The target was an RT0821/Lpp0805 family surface protein from Cupriavidus.

Target sequence: MNKAEKDELLRAINTLLDNGKDRTAAPWNYPAKGSRKEIKGTLTPLKTKTDQGQSCRQLNVRLQRAQQSGNWTGWFCKQSDGRWLSRSVSRD

Starting antibody Fv, with its heavy (H:) and light (L:) chains each numbered sequentially: VH: EVKLVESGGGLVQPGGSLKLSCAASGITGFMIDFSWVRQTPEKRLEWVAYIYSFLGETYYPDTVKGRFTISRDNAKNSLYLQMSSLRSEDTAMYYCAREEEPYRGIYVMDVWGAGTTVTVSS VL: DIQMTQSPSSLSASLGGKVTITCKASQDISNELAWYQHKPGKGPRLLIQYASTLLPDIPSRFTGSGSGRDYSFSISNLEPEDIAIYYCLQDYDGYTFGGGTQLEIK

Modelled complex:
């Protein structure tokens, strides 16, 4: 993915983590541009908890472009500046 | 902290093959790209392979395209460079390098290993 | 392919002095240029990205500037640990390094 594609995905993730419901899949697509084929995807918040005083959410990310695909699940925690950054979260 | 450790370098004859490994630790994000970069005996740095780890998209310069293959093993947090049809001009110190996700404010290779030496000689 | 012309190929300067290294791209690269320091036995160290943005923990005596095709890198108040090879890198389209500059201190 180029920088513009990554930036747009991260912006969509931050918006989803602020506003989206757990276990509700949200589509995310990036249109084809020039020789670059479209990216199709689904972003799904899974769990929400507080860890070390921060609001944290587990997110599943599924993306596909042509024959390439990725599936990732991990945690994001909201920082004091309002951005969500990926980190490990302690078990309850 | 993120650490990268290369291995698998050595002496090989022209036309031979070699597989380099890069062990990565401390990786926490999902949009992390990896590269192999080499330093020639003349001290030139040359990019030789790139992989976007999440989608697995790969890119190569024409100088190595068809001869080198970058790959990953997510379960082992490992990156590989399979080299074939080696030539004397492939003699170099080979480094693996990482780019962090853009939202952390870094857009180029920021963590590098110490390198592994490949010598292609008759 | 974007070519990078780095000058000079070597420099010799005194402790406490200042040096300047330049890189010229074969086309406009929109400030997508980084500067690296490389010492023997270690991997390259990123000093500056996006032409002028200093990385955390890099001393402010390192500076970068430029735009379009023409970029400069300077080290002021030279210290013995600055002995290294310095490279520019364009990341606008693929990766292309400059030819490198060996810095020596007398």
């Amino acid at each position: 993915m180029n920088k513009a594609e990554k930036d747009e995905l991260l912006r969509a993730i931050n918006t989803l983590l602020d506003n989206g419901k757990d276990r509700t899949a949200a589509p995310w697509n990036y249109p084809a541009k020039g020789s670059r084929k479209e990216i199709k995807g689904t972003l799904t918040p899974l769990k929400t908890k507080t860890d070390q005083g921060q609001s944290c959410r587990q997110l599943n990310v599924r993306l596909q472009r042509a024959q390439q695909s990725g599936n990732w699940t991990g945690w994001f925690c909201k920082q004091s500046d309002g951005r969500w950054l990926s980190r490990s979260v302690s078990r309850d | 902290e993120v650490k990268l450790v290369e291995s698998g370098g050595g002496l090989v004859q022209p036309g031979g093959s070699l597989k380099l490994s890069c062990a990565a630790s401390g990786i926490t994000g999902f949009m992390i790209d990896f590269s192999w970069v080499r330093q020639t005996p003349e001290k030139r740095l040359e990019w030789v392979a790139y992989i976007y780890s999440f989608l697995g998209e790969t890119y190569y310069p024409d100088t190595v395209k068809g001869r080198f293959t970058i790959s990953r093993d997510n379960a082992k947090n490992s990156l590989y460079l399979q080299m074939s049809s080696l030539r004397s001009e492939d003699t170099a110190m080979y480094y693996c390098a990482r780019e962090e996700e853009p939202y952390r404010g870094i857009y180029v290779m920021d963590v590098w290993g110490a390198g592994t030496t490949v010598t292609v000689s008759s | 392919d974007i070519q990078m012309t780095q000058s000079p190929s070597s420099l010799s300067a005194s402790l406490g002095g200042k040096v300047t290294i330049t890189c010229k791209a074969s086309q406009d690269i929109s400030n997508e240029l980084a500067w690296y320091q490389h010492k023997p036995g270690k991997g390259p160290r990123l000093l500056i990205q996006y032409a002028s943005t200093l990385l955390p923990d890099i001393p402010s005596r390192f500076t970068g500037s430029g735009s379009g095709r023409d970029y400069s890198f300077s080290i002021s108040n030279l210290e013995p640990e600055d002995i290294a090879i310095y490279y520019c890198l364009q990341d606008y389209d693929g990766y292309t390094f400059g030819g490198g500059t060996q810095l020596e201190i007398k």

All structures and outcomes described here were predicted computationally, and none was checked by experiment.

The first mutant carried H:Y59L in CDR-H2, and the calculation favored it. The tyrosine had only grazed R36, in a loop of the target, and the leucine made no lasting contact, so the contacts did not explain the gain. The substitution was carried forward.

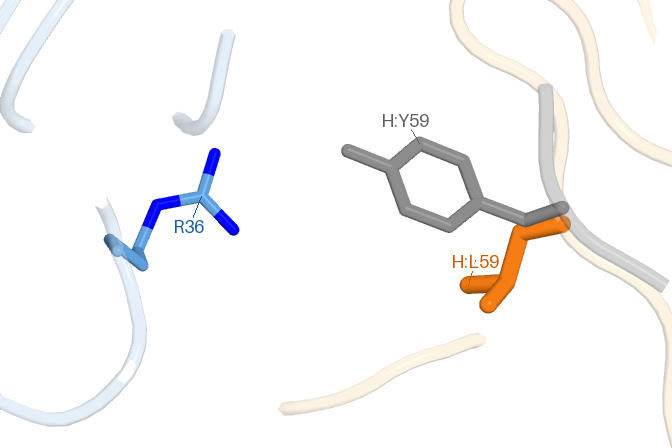
H:Y59L beside target R36, with the old side chain in gray, the new one in orange and the target in blue. Each close-up shows one of several predicted models, with close polar atoms joined by dashes; some don't hold up in repeat predictions, and the text doesn't count them.

Pairing H:P102I in CDR-H3 with L:D93S in CDR-L3 was disfavored relative to the best design so far. The isoleucine rested against the target's helical K6, as the proline had, and neither residue at L:93 engaged the target consistently. Nothing in these contacts showed which substitution was responsible, and both were dropped.

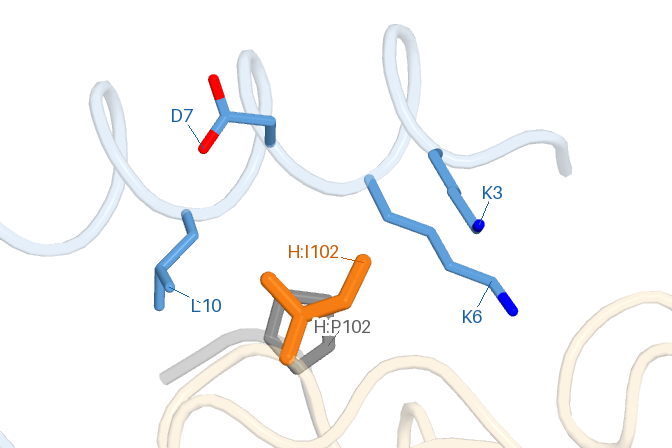
H:P102I with target K3, K6, D7 and L10.

The next mutant combined H:F30V and H:D33Y in CDR-H1 and was strongly disfavored. H:F30 had sat against a hydrophobic patch formed by target L9, I13, V61, W72 and F76, while H:D33 had formed a salt bridge with target K6. The mutant could not be placed reliably on the target, so its contacts were unknown. Shrinking a nonpolar anchor and removing a charge pair were both plausible causes, and neither substitution was kept.

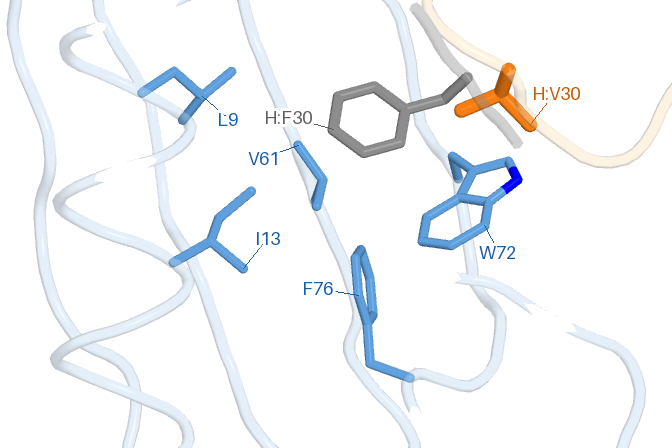
H:F30V, overlaid on the earlier design's pose, with target L9, I13, V61, W72 and F76.

In CDR-H2, H:F54W together with H:E57A was also heavily disfavored by the calculation. H:F54 had lain against target V61, L63, G70, N71 and W72. H:E57 had made a hydrogen bond to the backbone of target M1 and a salt bridge to R65. No dependable binding mode emerged for the mutant. An alanine side chain can form neither polar bond, and tryptophan may have been too bulky, but their effects could not be separated. The pair was discarded.

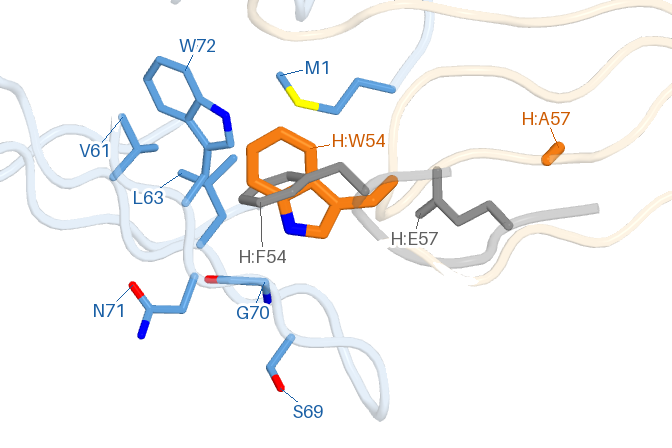
H:F54W and H:E57A with target M1, V61, L63, S69, G70, N71 and W72.

H:Y52E, a single substitution in CDR-H2, was favored and gave the new best design so far. The tyrosine had leaned on target M1 and K6, whereas the glutamate touched only M1. Elsewhere, H:Y50 gained a hydrogen bond to target K6, L:D91 gained a backbone hydrogen bond to K3, and H:F30 reached L10. A smaller, acidic side chain probably suited this lysine-bearing end of the target and may have let neighboring residues settle closer.

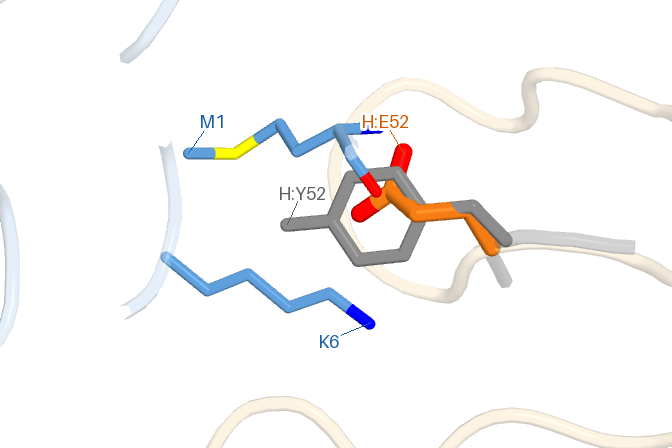
H:Y52E with target M1 and K6.

Changing that glutamate to leucine, H:E52L, was strongly disfavored. The leucine still lay against target M1, but the backbone hydrogen bond between L:D91 and target K3 disappeared. Since tyrosine and leucine both touched M1 and both fared worse than glutamate, charge or polarity seemed to matter more here than nonpolar contact. H:E52 stayed.

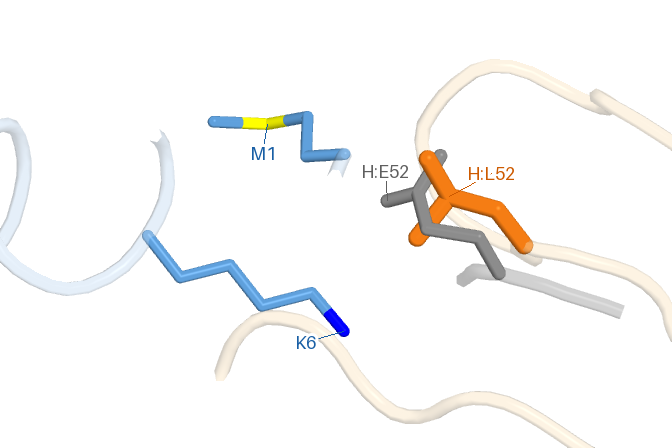
H:E52L with target M1 and K6.

With H:G29M in CDR-H1, the mutant was disfavored. The glycine had made only glancing contact with target W72 and S86, and the methionine found no stable partner. Next door, H:F30 lost target L9, L10 and I13 and met T73 and G74 instead, while H:M31 picked up F76. Adding a side chain apparently reshaped the loop and drew the phenylalanine away from the target helix. The glycine was retained.

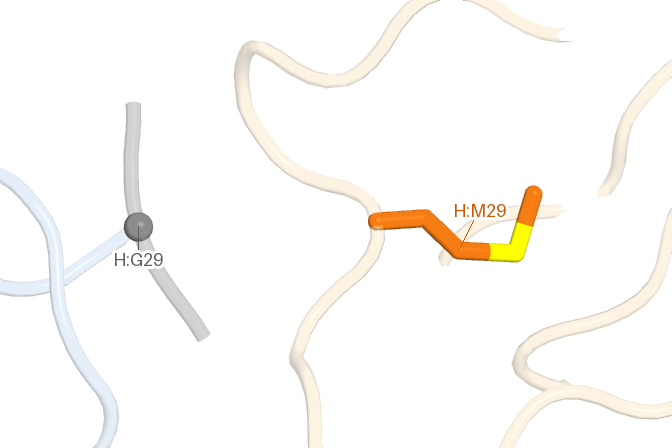
H:G29M, with the old binder overlaid on the new pose and no target residue near enough to be drawn.

Two tryptophans, H:M31W in CDR-H1 and H:Y50W in CDR-H2, were introduced together, and the calculation disfavored them. H:M31 had contacted target K6 and L10, whereas H:W31 contacted L9 and L10. H:W50 merely brushed target M1 and K6, losing the tyrosine's hydrogen bond to K6. In addition, H:F30 lost target L9 and L10, and H:P102 lost L10. One or both large rings may have crowded their neighbors off the helix, and neither was adopted.

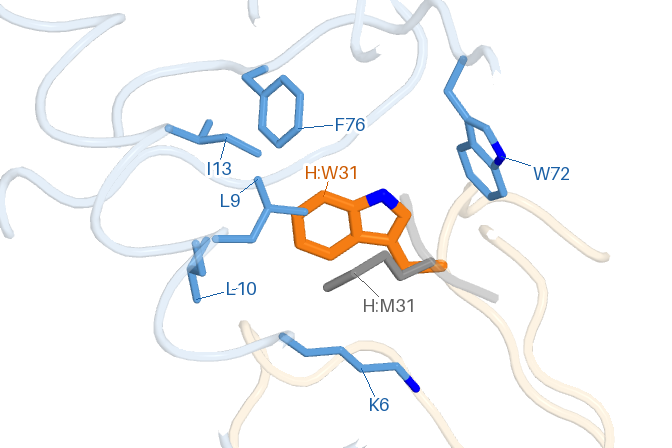
H:M31W with target K6, L9, L10, I13, W72 and F76.

H:F54L in CDR-H2 came out favored. The phenylalanine had covered target V61, L63, G70 and W72, all in strands. The leucine kept L63 and added M1, while H:P102 lost its contact with target K6. A smaller, branched hydrophobe may have fitted more comfortably between M1 and L63, although the contacts alone did not account for the gain. This mutant became the best design so far.

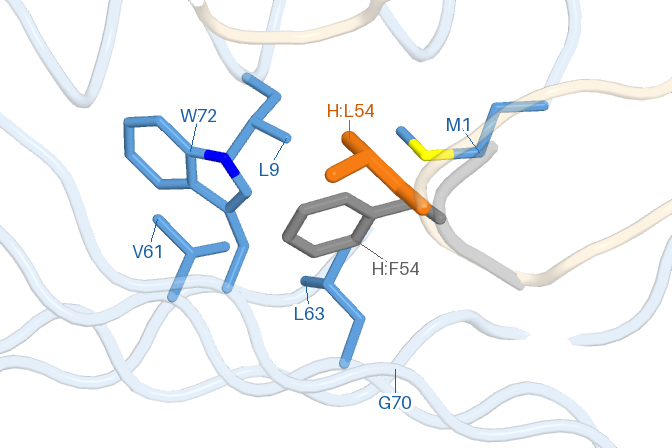
H:F54L with target M1, L9, V61, L63, G70 and W72.

Shortening a CDR-H2 acid through H:E52D was neither favored nor disfavored. In the best design so far, the glutamate formed a hydrogen bond to the backbone of target M1. The aspartate did the same, and H:E57 added a contact with target Q68. This suggested that the carboxylate mattered more than the length of the side chain bearing it. The glutamate remained in place.

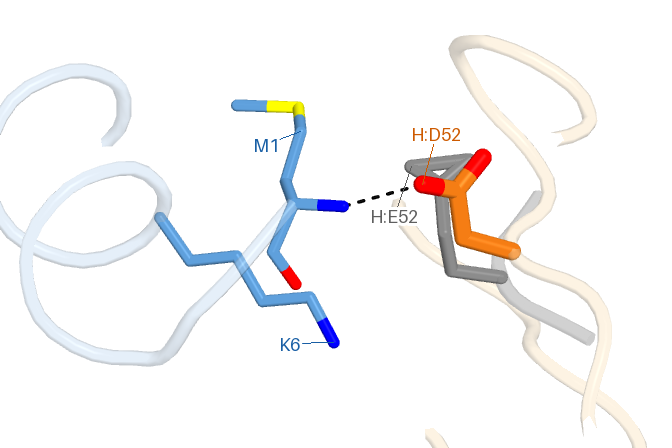
H:E52D with target M1 and K6.

A mutant joining H:D33Y in CDR-H1 to H:L54I in CDR-H2 was disfavored by a wide margin. The tyrosine rested against target K6 but could not replace the aspartate's salt bridge. The isoleucine held target L63 and let go of M1, and L:E32 gained packing against K3. Both mutants containing H:D33Y had fared very poorly, which pointed to the lost charge pair, though that substitution was never tested alone. Both changes were set aside.

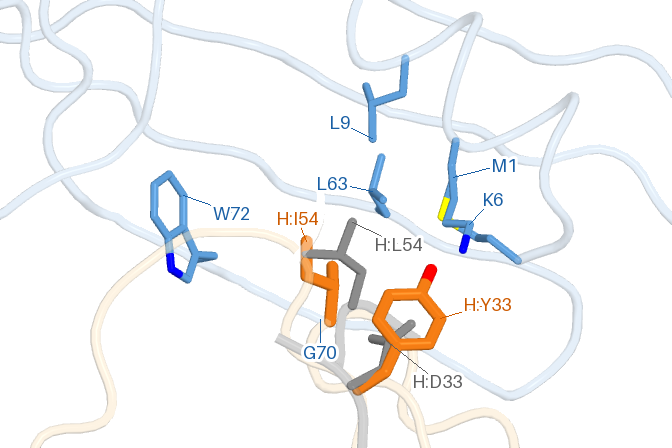
H:L54I and H:D33Y with target M1, K6, L9, L63, G70 and W72.

The adjacent CDR-H3 substitutions H:E101H and H:P102I were favored by the calculation, and both were carried forward. The glutamate had scarcely reached target S86, whereas the histidine lay against K6. The proline's contact with target L10 gave way to an isoleucine contact with L85, in a strand. H:Y103, in turn, left target L85 and gained packing against R11 and R83. H:P102I had earlier been part of a disfavored pair in a different background, so the gain could have come from the histidine, from the isoleucine in its new setting, or from both.

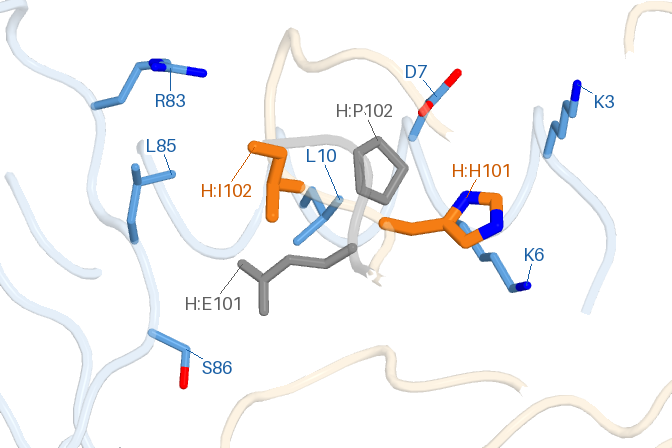
H:E101H and H:P102I with target K3, K6, D7, L10, R83, L85 and S86.

Combining H:G29L in CDR-H1 with H:I102L in CDR-H3 was disfavored. The glycine had by now formed a backbone hydrogen bond to target W72, which H:L29 only skimmed. H:L102 lay against target K6 and L10 instead of L85, H:Y103 traded R11 for L85, and H:L55 gained R65. As with H:G29M, H:F30 lost target L9 and L10. That repetition hinted that a side chain at H:29 disturbed the anchor, but H:I102L could also have contributed. Neither was kept.

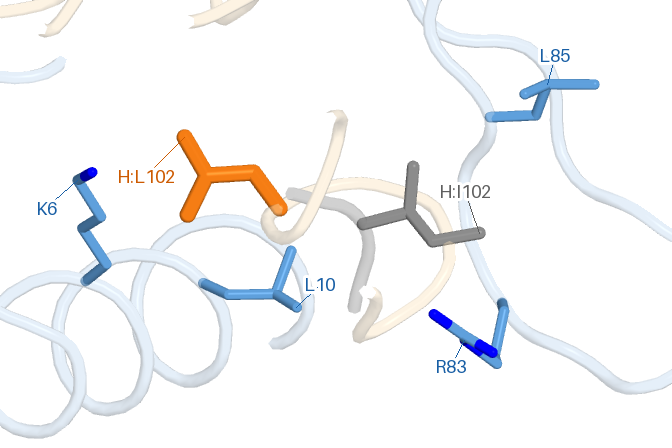
H:I102L with target K6, L10, R83 and L85.

For H:Y107K in CDR-H3, the calculation showed no clear preference. The tyrosine had formed a hydrogen bond to D7 on the target helix, while the lysine made no persistent contact, despite its complementary charge. The hydrogen bond therefore seemed to contribute little, perhaps because water could replace it. The best design so far was unchanged.

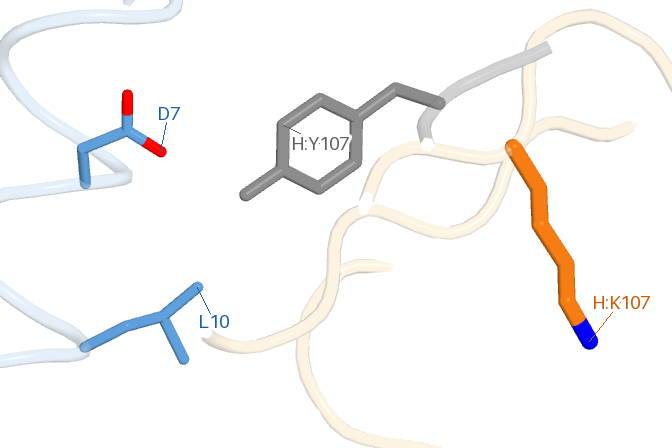
H:Y107K with target D7 and L10.

H:F30W in CDR-H1, made alongside H:Y103Q in CDR-H3, was disfavored. The tryptophan kept target V61, W72 and F76 but lost the helical L9, L10 and I13. H:Y103 had lain against target L10, R11, N14 and R83, with a backbone hydrogen bond to R83. The glutamine instead touched S86 and hydrogen-bonded to its backbone. H:M31 also lost target L9 and L10, although H:I102 gained L10. Poorer coverage of the helix, from either substitution or both, was a likely cause, and the pair was dropped.

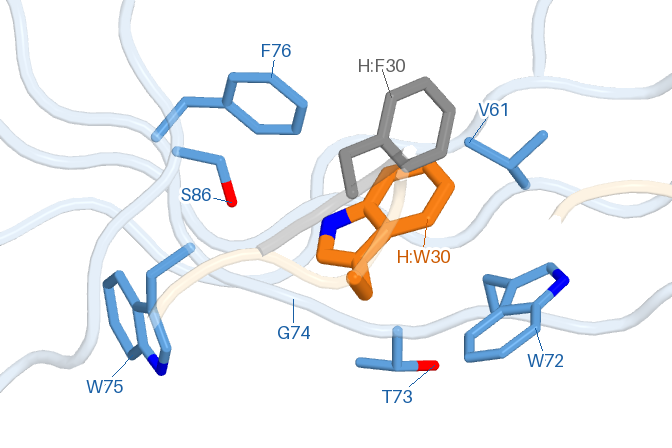
H:F30W with target V61, W72, T73, G74, W75, F76 and S86.

The best design overall carried H:Y52E, H:F54L, H:Y59L, H:E101H and H:P102I. The calculation strongly favored it over the starting antibody, and its interface was predicted with confidence.

Its sequence: VH: EVKLVESGGGLVQPGGSLKLSCAASGITGFMIDFSWVRQTPEKRLEWVAYIESLLGETLYPDTVKGRFTISRDNAKNSLYLQMSSLRSEDTAMYYCAREEHIYRGIYVMDVWGAGTTVTVSS VL: DIQMTQSPSSLSASLGGKVTITCKASQDISNELAWYQHKPGKGPRLLIQYASTLLPDIPSRFTGSGSGRDYSFSISNLEPEDIAIYYCLQDYDGYTFGGGTQLEIK

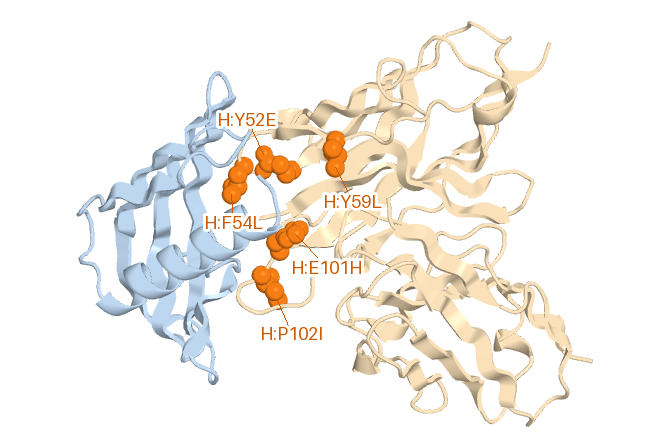
The whole final complex, with the target in pale blue, the binder in pale orange and the side chains that differ from the start as orange spheres.

Taken together, the predictions favored a binder that covered the hydrophobic patch between the target's helix (L9, L10, I13) and strands (V61, W72, F76). Phenylalanine at H:30 spanned both sides, with glycine beside it at H:29, while H:M31 and the aromatic H:Y103 covered more of the helix. Near target M1 and L63, leucine was preferred to phenylalanine at H:54, next to the nonpolar H:L55. H:H101 and H:I102 were favored as a pair, and H:L59 was favored without an evident contact.

Around that core, the predictions favored acidic and hydrogen-bonding partners for the target's basic residues: H:D33 and H:Y50 for K6, H:E57 for R65, and L:E32 and L:D91 for K3. Either glutamate or aspartate served at H:52, beside target M1, and H:107 tolerated lysine in place of tyrosine. The clearest things to avoid were leucine or tyrosine at H:52 and a large side chain at H:29. Double mutants also argued, less directly, against resizing H:F30, removing the acids at H:33 or H:57, giving up the ring of H:Y103, or placing tryptophan at H:31, H:50 or H:54.